Side-chain swaps in a minibinder against a bacterial MaoC-like domain-containing protein

The surface that this 80-residue minibinder covered on its target, a bacterial MaoC-like domain-containing protein, was mostly helical. One target helix presented a run of small and branched hydrophobic side chains, with aromatic residues in the loop beyond it. A second offered a methionine and several charged groups, near a tryptophan on a strand. All structures and outcomes here were computed rather than measured, so every effect on binding is a prediction.

Target sequence: MSEQIYWDDVEEGQEFNLIEPMDSQRLVIWAAASGDFYQIHYDDNYAKDNKLPDIIVHGALKGMLVGRLLDEWKGEGGSIKNWGVSYRGMDPARQDLTVWAKITKKYQEDGESLVDLDVGVAQPDGTQTTPGTATLSLPQR

Starting binder sequence: GVEEFIIRLSKAFIVLMLEIEENGELEVRIGDKVVVLKKSMPTHIKLVYIADYFLYLFNNGQADKLEKLVDKYEEMEKQQ

At the start, the binder's first helix lay across target Val28, Ile29, Ala32 and Ala33 and reached Phe37 and Tyr42. Its second helix covered target Trp30, Met64, Gly67 and Trp83, and binder Asp52 formed salt bridges with target Arg26 and Arg68. Each variant was built on and compared with the current lead, meaning the best design up to that point.

1. Engineered into the starting design, the aspartate 32 to glycine swap was predicted to preserve binding. This binder loop position had no steady contact with the target as either residue, so removing its charge apparently cost the interface nothing. The swap was not carried forward.

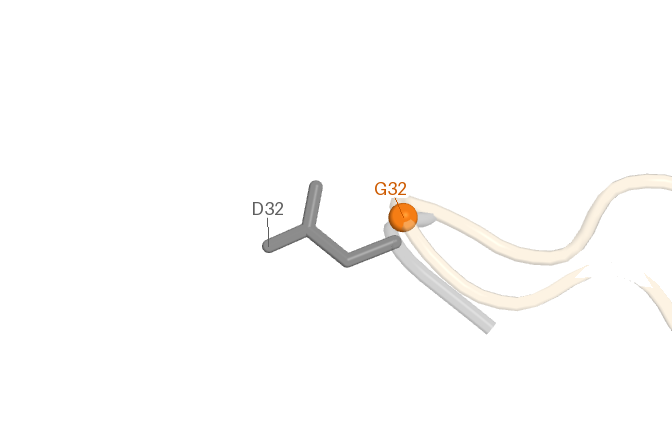
Aspartate 32 to glycine, with the old side chain gray and the new residue orange; target residues, blue in close-ups, were too distant to draw. Dashes in these pictures mark polar contacts in a single prediction; the text counts only contacts that most of the models share.

2. The proline 42 to histidine variant gained a great deal of predicted affinity and became the current lead. Proline in this binder loop had made no lasting contact, whereas histidine lay against target Trp83. Binder Leu47 also picked up target Trp30. A flat imidazole suits the broad surface of a tryptophan, and this added packing probably contributed to the gain.

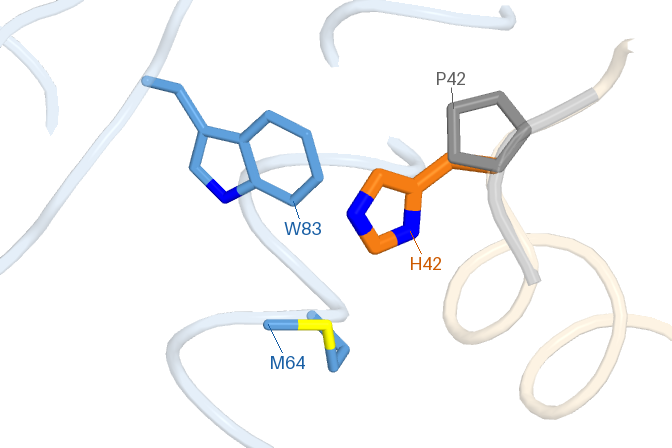
Proline 42 to histidine, with target Met64 and Trp83.

3. Phenylalanine 13 to methionine, when placed in the current lead, shifted modelled binding unfavorably and was dropped. From the binder's first helix, methionine reached the same target residues as the ring had, Ile29, Ala32 and Ala33, but binder Leu47 lost target Trp30. A flexible chain may have covered the small alanines less fully than a broad, rigid ring.

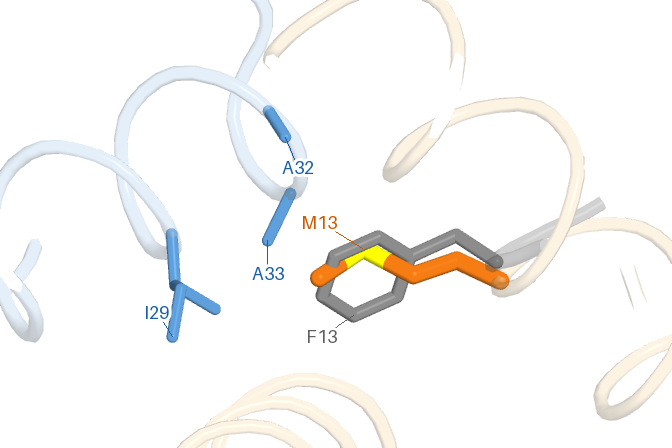
Phenylalanine 13 to methionine, with target Ile29, Ala32 and Ala33.

4. Built into the current lead, the phenylalanine 13 to asparagine swap loosened predicted binding severely and was discarded. The binder could not be placed reliably on the target, so its new contacts were unknown. A small polar amide was presumably a poor substitute for a ring over the nonpolar side chains of target Ile29, Ala32 and Ala33.

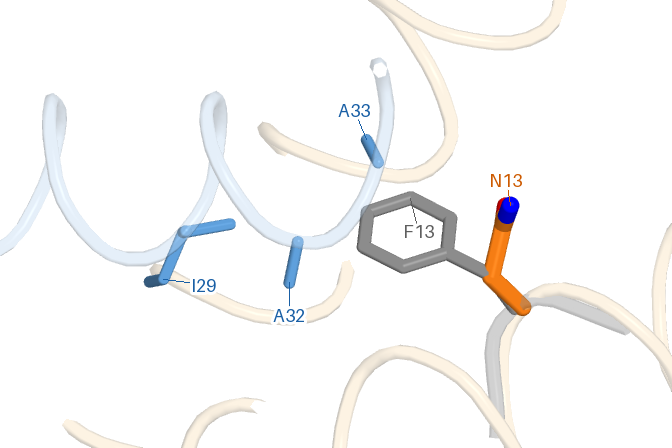
Phenylalanine 13 to asparagine, with target Ile29, Ala32 and Ala33.

5. The leucine 9 to phenylalanine variant kept roughly the same computed affinity and was not adopted. Leucine, in the binder's first helix, had touched target Ile29 and Ala32, while the ring retained only Ile29. Binder Phe5 and Ile6 lost target Val28, and binder Asn59 gained a hydrogen bond to target Gln25. These changes may have offset one another.

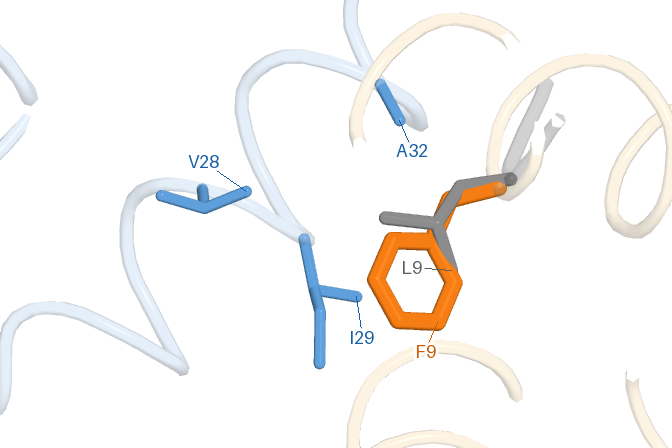
Leucine 9 to phenylalanine, with target Val28, Ile29 and Ala32.

6. Isoleucine 6 to tryptophan, placed in the current lead, moved predicted binding unfavorably and was set aside. This first-helix position still met target Val28, Phe37 and Tyr42, though no longer Ala32. Binder Val2 also lost target Tyr42, and binder Ser10 lost its hydrogen bond to the backbone of target Ala32. The bulky indole probably disturbed the seating of its neighbors along the helix.

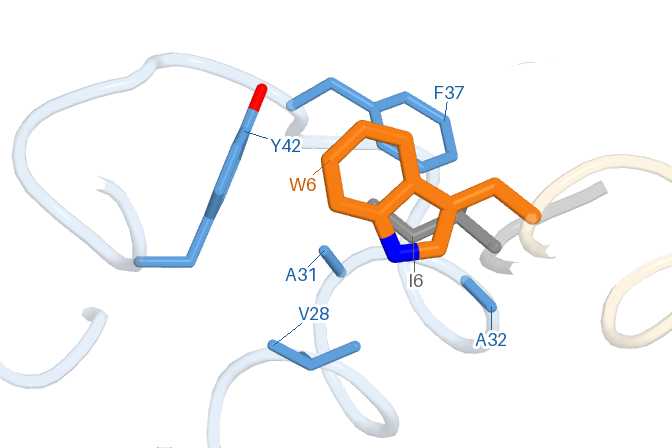
Isoleucine 6 to tryptophan, with target Val28, Ala31, Ala32, Phe37 and Tyr42.

7. Engineered together into the current lead, leucine 9 to valine and phenylalanine 13 to tyrosine loosened modelled binding, and neither was kept. The shorter valine held target Ala32 but lost Ile29. Tyrosine maintained the ring's packing and added a hydrogen bond to the backbone of target Ile29. Either the reduced packing or the cost of burying a hydroxyl could have been responsible, since neither swap was tried alone.

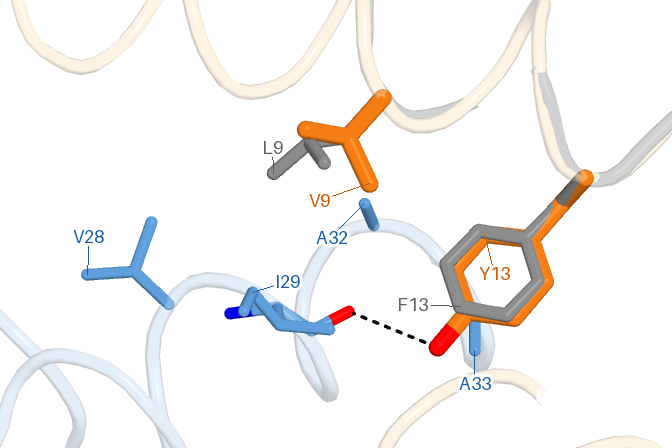
Leucine 9 to valine and phenylalanine 13 to tyrosine, with target Val28, Ile29, Ala32 and Ala33.

8. The phenylalanine 13 to leucine variant lost much of its predicted affinity and was dropped. No dependable bound arrangement emerged, leaving it uncertain what became of the packing on target Ile29, Ala32 and Ala33. Together with the methionine and asparagine results, this suggested that hydrophobicity alone was insufficient and that the ring's size and shape mattered.

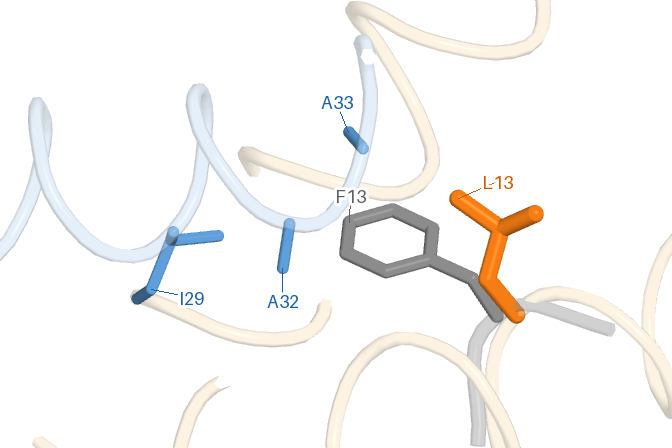
Phenylalanine 13 to leucine, with target Ile29, Ala32 and Ala33.

9. Isoleucine 6 to methionine and phenylalanine 58 to leucine, when placed in the current lead, shifted computed binding favorably, and both were carried forward. Like tryptophan, methionine kept target Val28, Phe37 and Tyr42 and gave up Ala32, but it spared binder Ser10's hydrogen bond, perhaps because it could flex. In the binder's second helix, Phe58 had rested on target Ile29, whereas leucine only grazed Gln25 and Ile29. Binder Asn59 gained a hydrogen bond to target Gln25. The improvement could not be assigned to either swap alone.

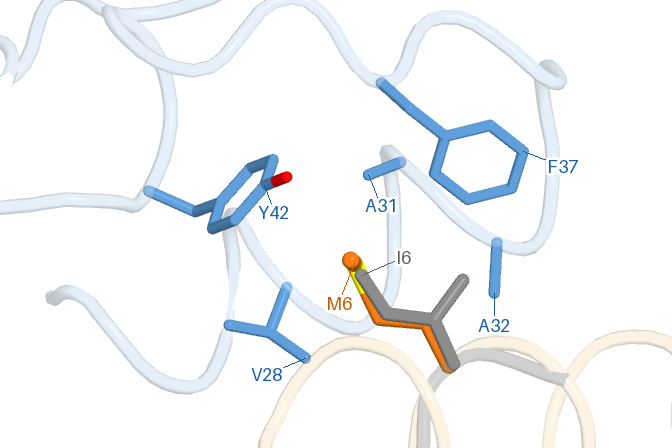
Isoleucine 6 to methionine, with target Val28, Ala31, Ala32, Phe37 and Tyr42.

10. Introduced into the current lead, isoleucine 45 to alanine and valine 48 to phenylalanine greatly loosened predicted binding and were discarded. Both sat in the binder's second helix. Isoleucine had covered target Gly67, Asp71 and Trp83, while alanine merely brushed Met64. Phenylalanine added target Leu61 and Leu65 to valine's contacts with Trp30, Met64 and Arg68. However, binder Ser10 lost its hydrogen bond, and binder His42 and His44 parted from target Trp83 and Met64, respectively. A gap at position 45, crowding at 48, or both may have unseated the binder.

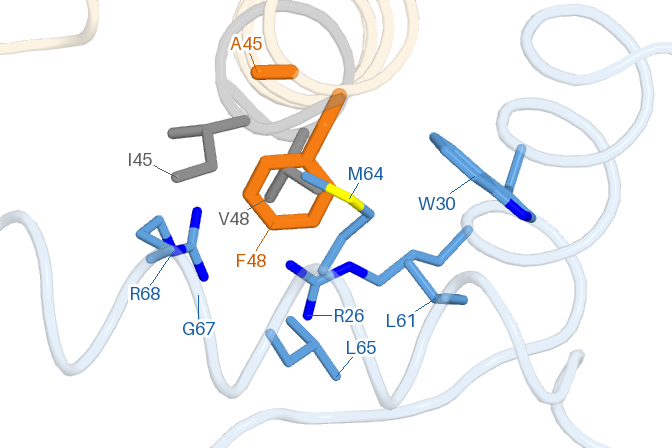
Isoleucine 45 to alanine and valine 48 to phenylalanine, with target residues including Trp30, Leu61, Met64, Leu65, Gly67 and Arg68.

11. The phenylalanine 5 to leucine variant held its modelled affinity about level, and the current lead stood. The ring had leaned on target Val28 from the binder's first helix, and leucine scarcely reached it, while binder Met6 gained target Ala31. The ring's contact was apparently minor or easily compensated.

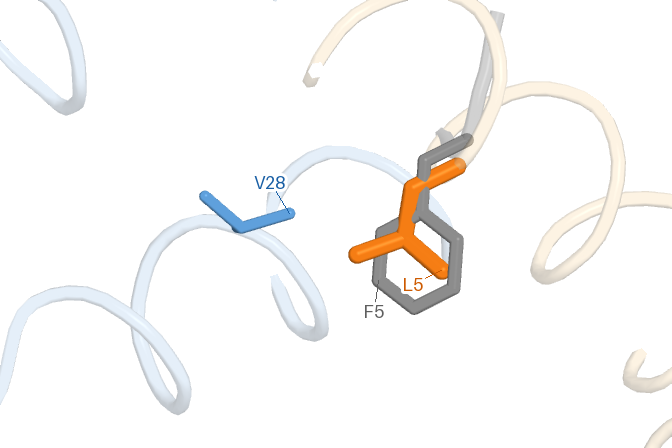
Phenylalanine 5 to leucine, with target Val28.

12. Asparagine 59 to glutamine, placed in the current lead, left predicted binding about where it was and was not retained. The longer amide, on the binder's second helix, kept the hydrogen bond to target Gln25 and added another to Asp23. Competition from water and the cost of ordering a longer side chain may have cancelled any benefit.

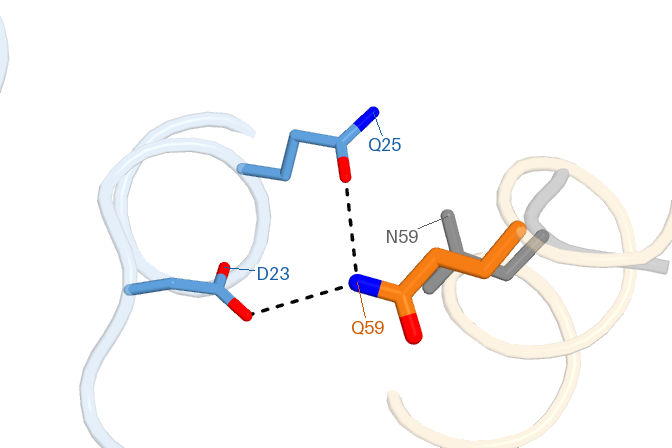
Asparagine 59 to glutamine, with target Asp23 and Gln25.

13. Engineered into the current lead, the phenylalanine 54 to histidine swap sharply loosened computed binding and was dropped. Both residues only skimmed target Ile29, so direct contacts did not explain the result. Elsewhere, binder Val2 lost target Val28 and binder Phe13 lost target Ala32. This second-helix phenylalanine may have braced the binder's first helix in a way the more polar histidine could not.

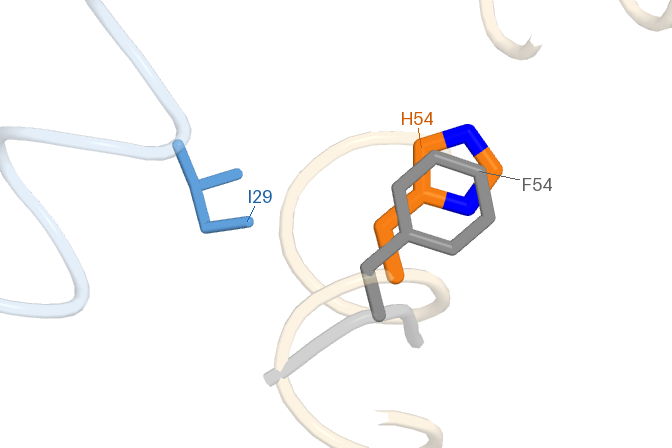
Phenylalanine 54 to histidine, with target Ile29.

14. The variant combining histidine 44 to asparagine with isoleucine 45 to threonine lost a great deal of predicted affinity and was set aside. Asparagine still met target Met64, but threonine sustained none of isoleucine's contacts with target Gly67, Asp71 and Trp83. Binder His42 lost target Trp83 and binder Leu47 lost target Trp30, although binder Lys33 also escaped the like charge of target Arg68. As in variant 10, shrinking Ile45 was a plausible cause, but it was not isolated.

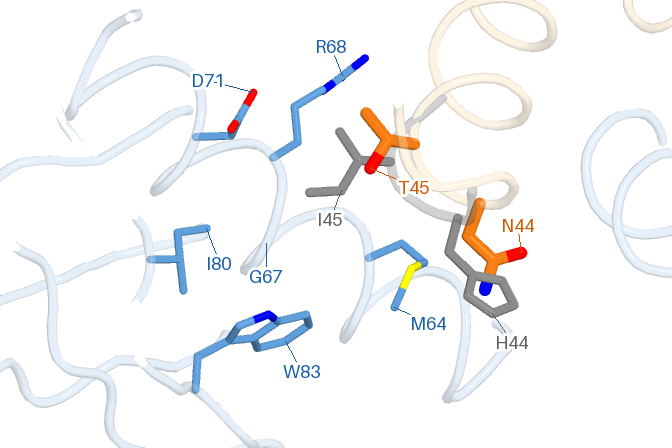
Histidine 44 to asparagine and isoleucine 45 to threonine, with target Met64, Gly67, Arg68, Asp71, Ile80 and Trp83.

15. Leucine 55 to lysine, when placed in the current lead, shifted modelled binding favorably and was carried forward. From the binder's second helix, lysine preserved leucine's packing against target Gln25, Arg26 and Ile29, and added a salt bridge to Asp23 and a hydrogen bond to Gln25. Its hydrocarbon stem probably did leucine's job while its charged tip satisfied the polar rim of the site.

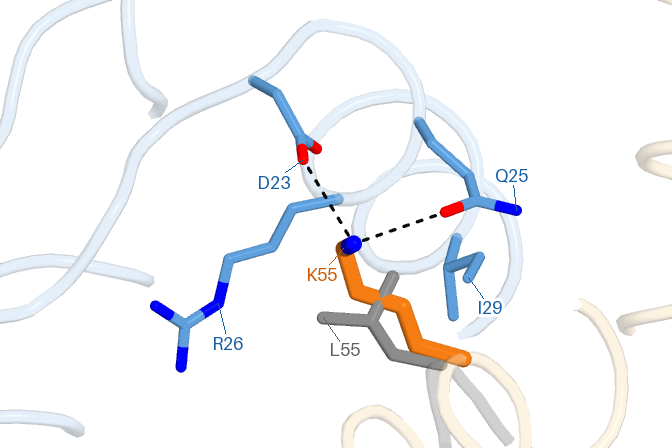
Leucine 55 to lysine, with target Asp23, Gln25, Arg26 and Ile29.

16. Built into the current lead, the isoleucine 14 to threonine swap preserved predicted binding and was not adopted. Although next to binder Phe13 in the first helix, neither residue engaged the target steadily, which probably explained the tolerance for a smaller, more polar group.

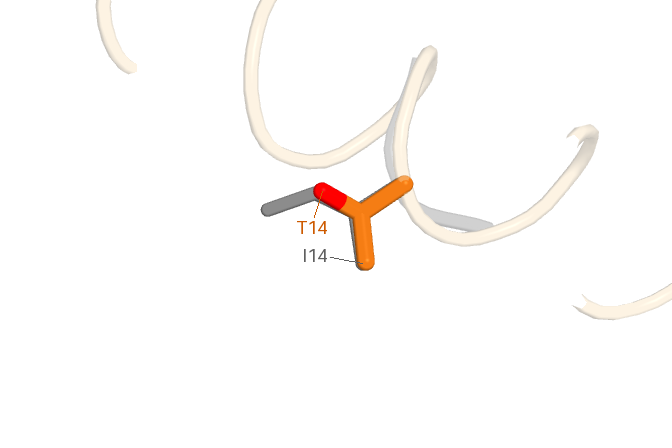
Isoleucine 14 to threonine, with no target residue near enough to draw.

17. The leucine 66 to isoleucine variant kept about the same computed affinity, leaving the current lead unchanged. This position in the binder's third helix had no persistent target contact before or after, and exchanging similar hydrophobic side chains seemed to matter little.

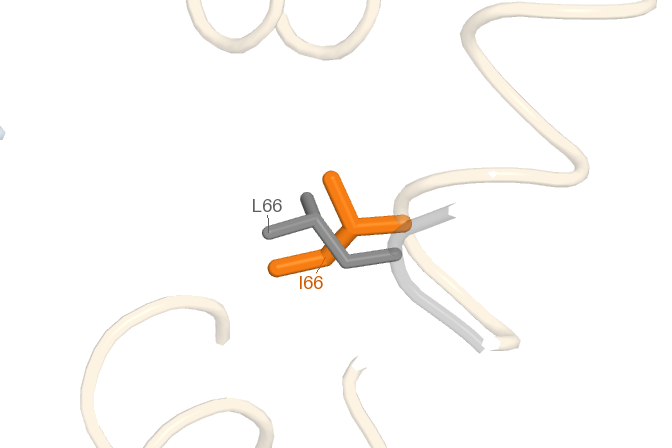
Leucine 66 to isoleucine, with no target residue within drawing range.

The best design overall was variant 15, which was predicted to bind far better than the start, with a confidently modelled interface. It carried isoleucine 6 to methionine, proline 42 to histidine, leucine 55 to lysine and phenylalanine 58 to leucine.

Final binder sequence: GVEEFMIRLSKAFIVLMLEIEENGELEVRIGDKVVVLKKSMHTHIKLVYIADYFKYLLNNGQADKLEKLVDKYEEMEKQQ

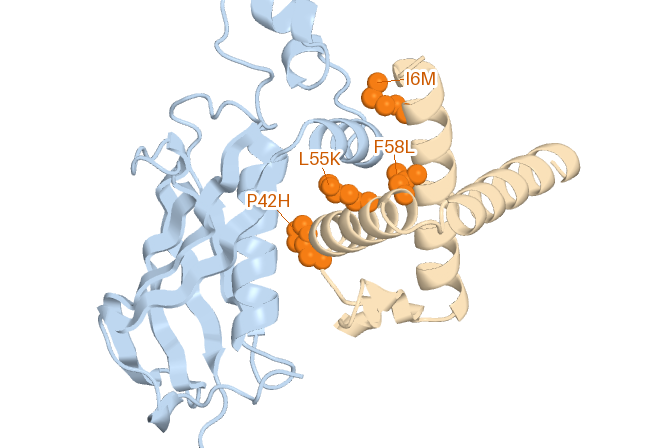
The whole final complex, with the target pale blue, the binder pale orange and the side chains that differed from the start as orange spheres.

On the binder's first helix, the predictions favored phenylalanine at position 13 over target Ile29, Ala32 and Ala33. They also favored a flexible methionine at 6 beside target Val28, Phe37 and Tyr42, at least when paired with binder Leu58. Around target Trp83 they favored histidine at binder position 42 and an intact pair of branched hydrophobic residues, binder Ile45 and Val48. Near target Asp23 and Gln25 they favored a long, positively charged side chain at 55. Binder Ser10, Tyr49 and Asp52 supplied polar contacts in both the starting and final designs, but were never varied.

The predictions argued against a nonaromatic residue at binder position 13, a bulky indole at 6, combinations that shrank Ile45, and the pairing of valine at 9 with tyrosine at 13. They also disfavored a polar ring in place of binder Phe54, despite its slight contact with the target. Binder positions 5, 9, 14, 32, 59 and 66 tolerated the single swaps tried, with no predicted benefit.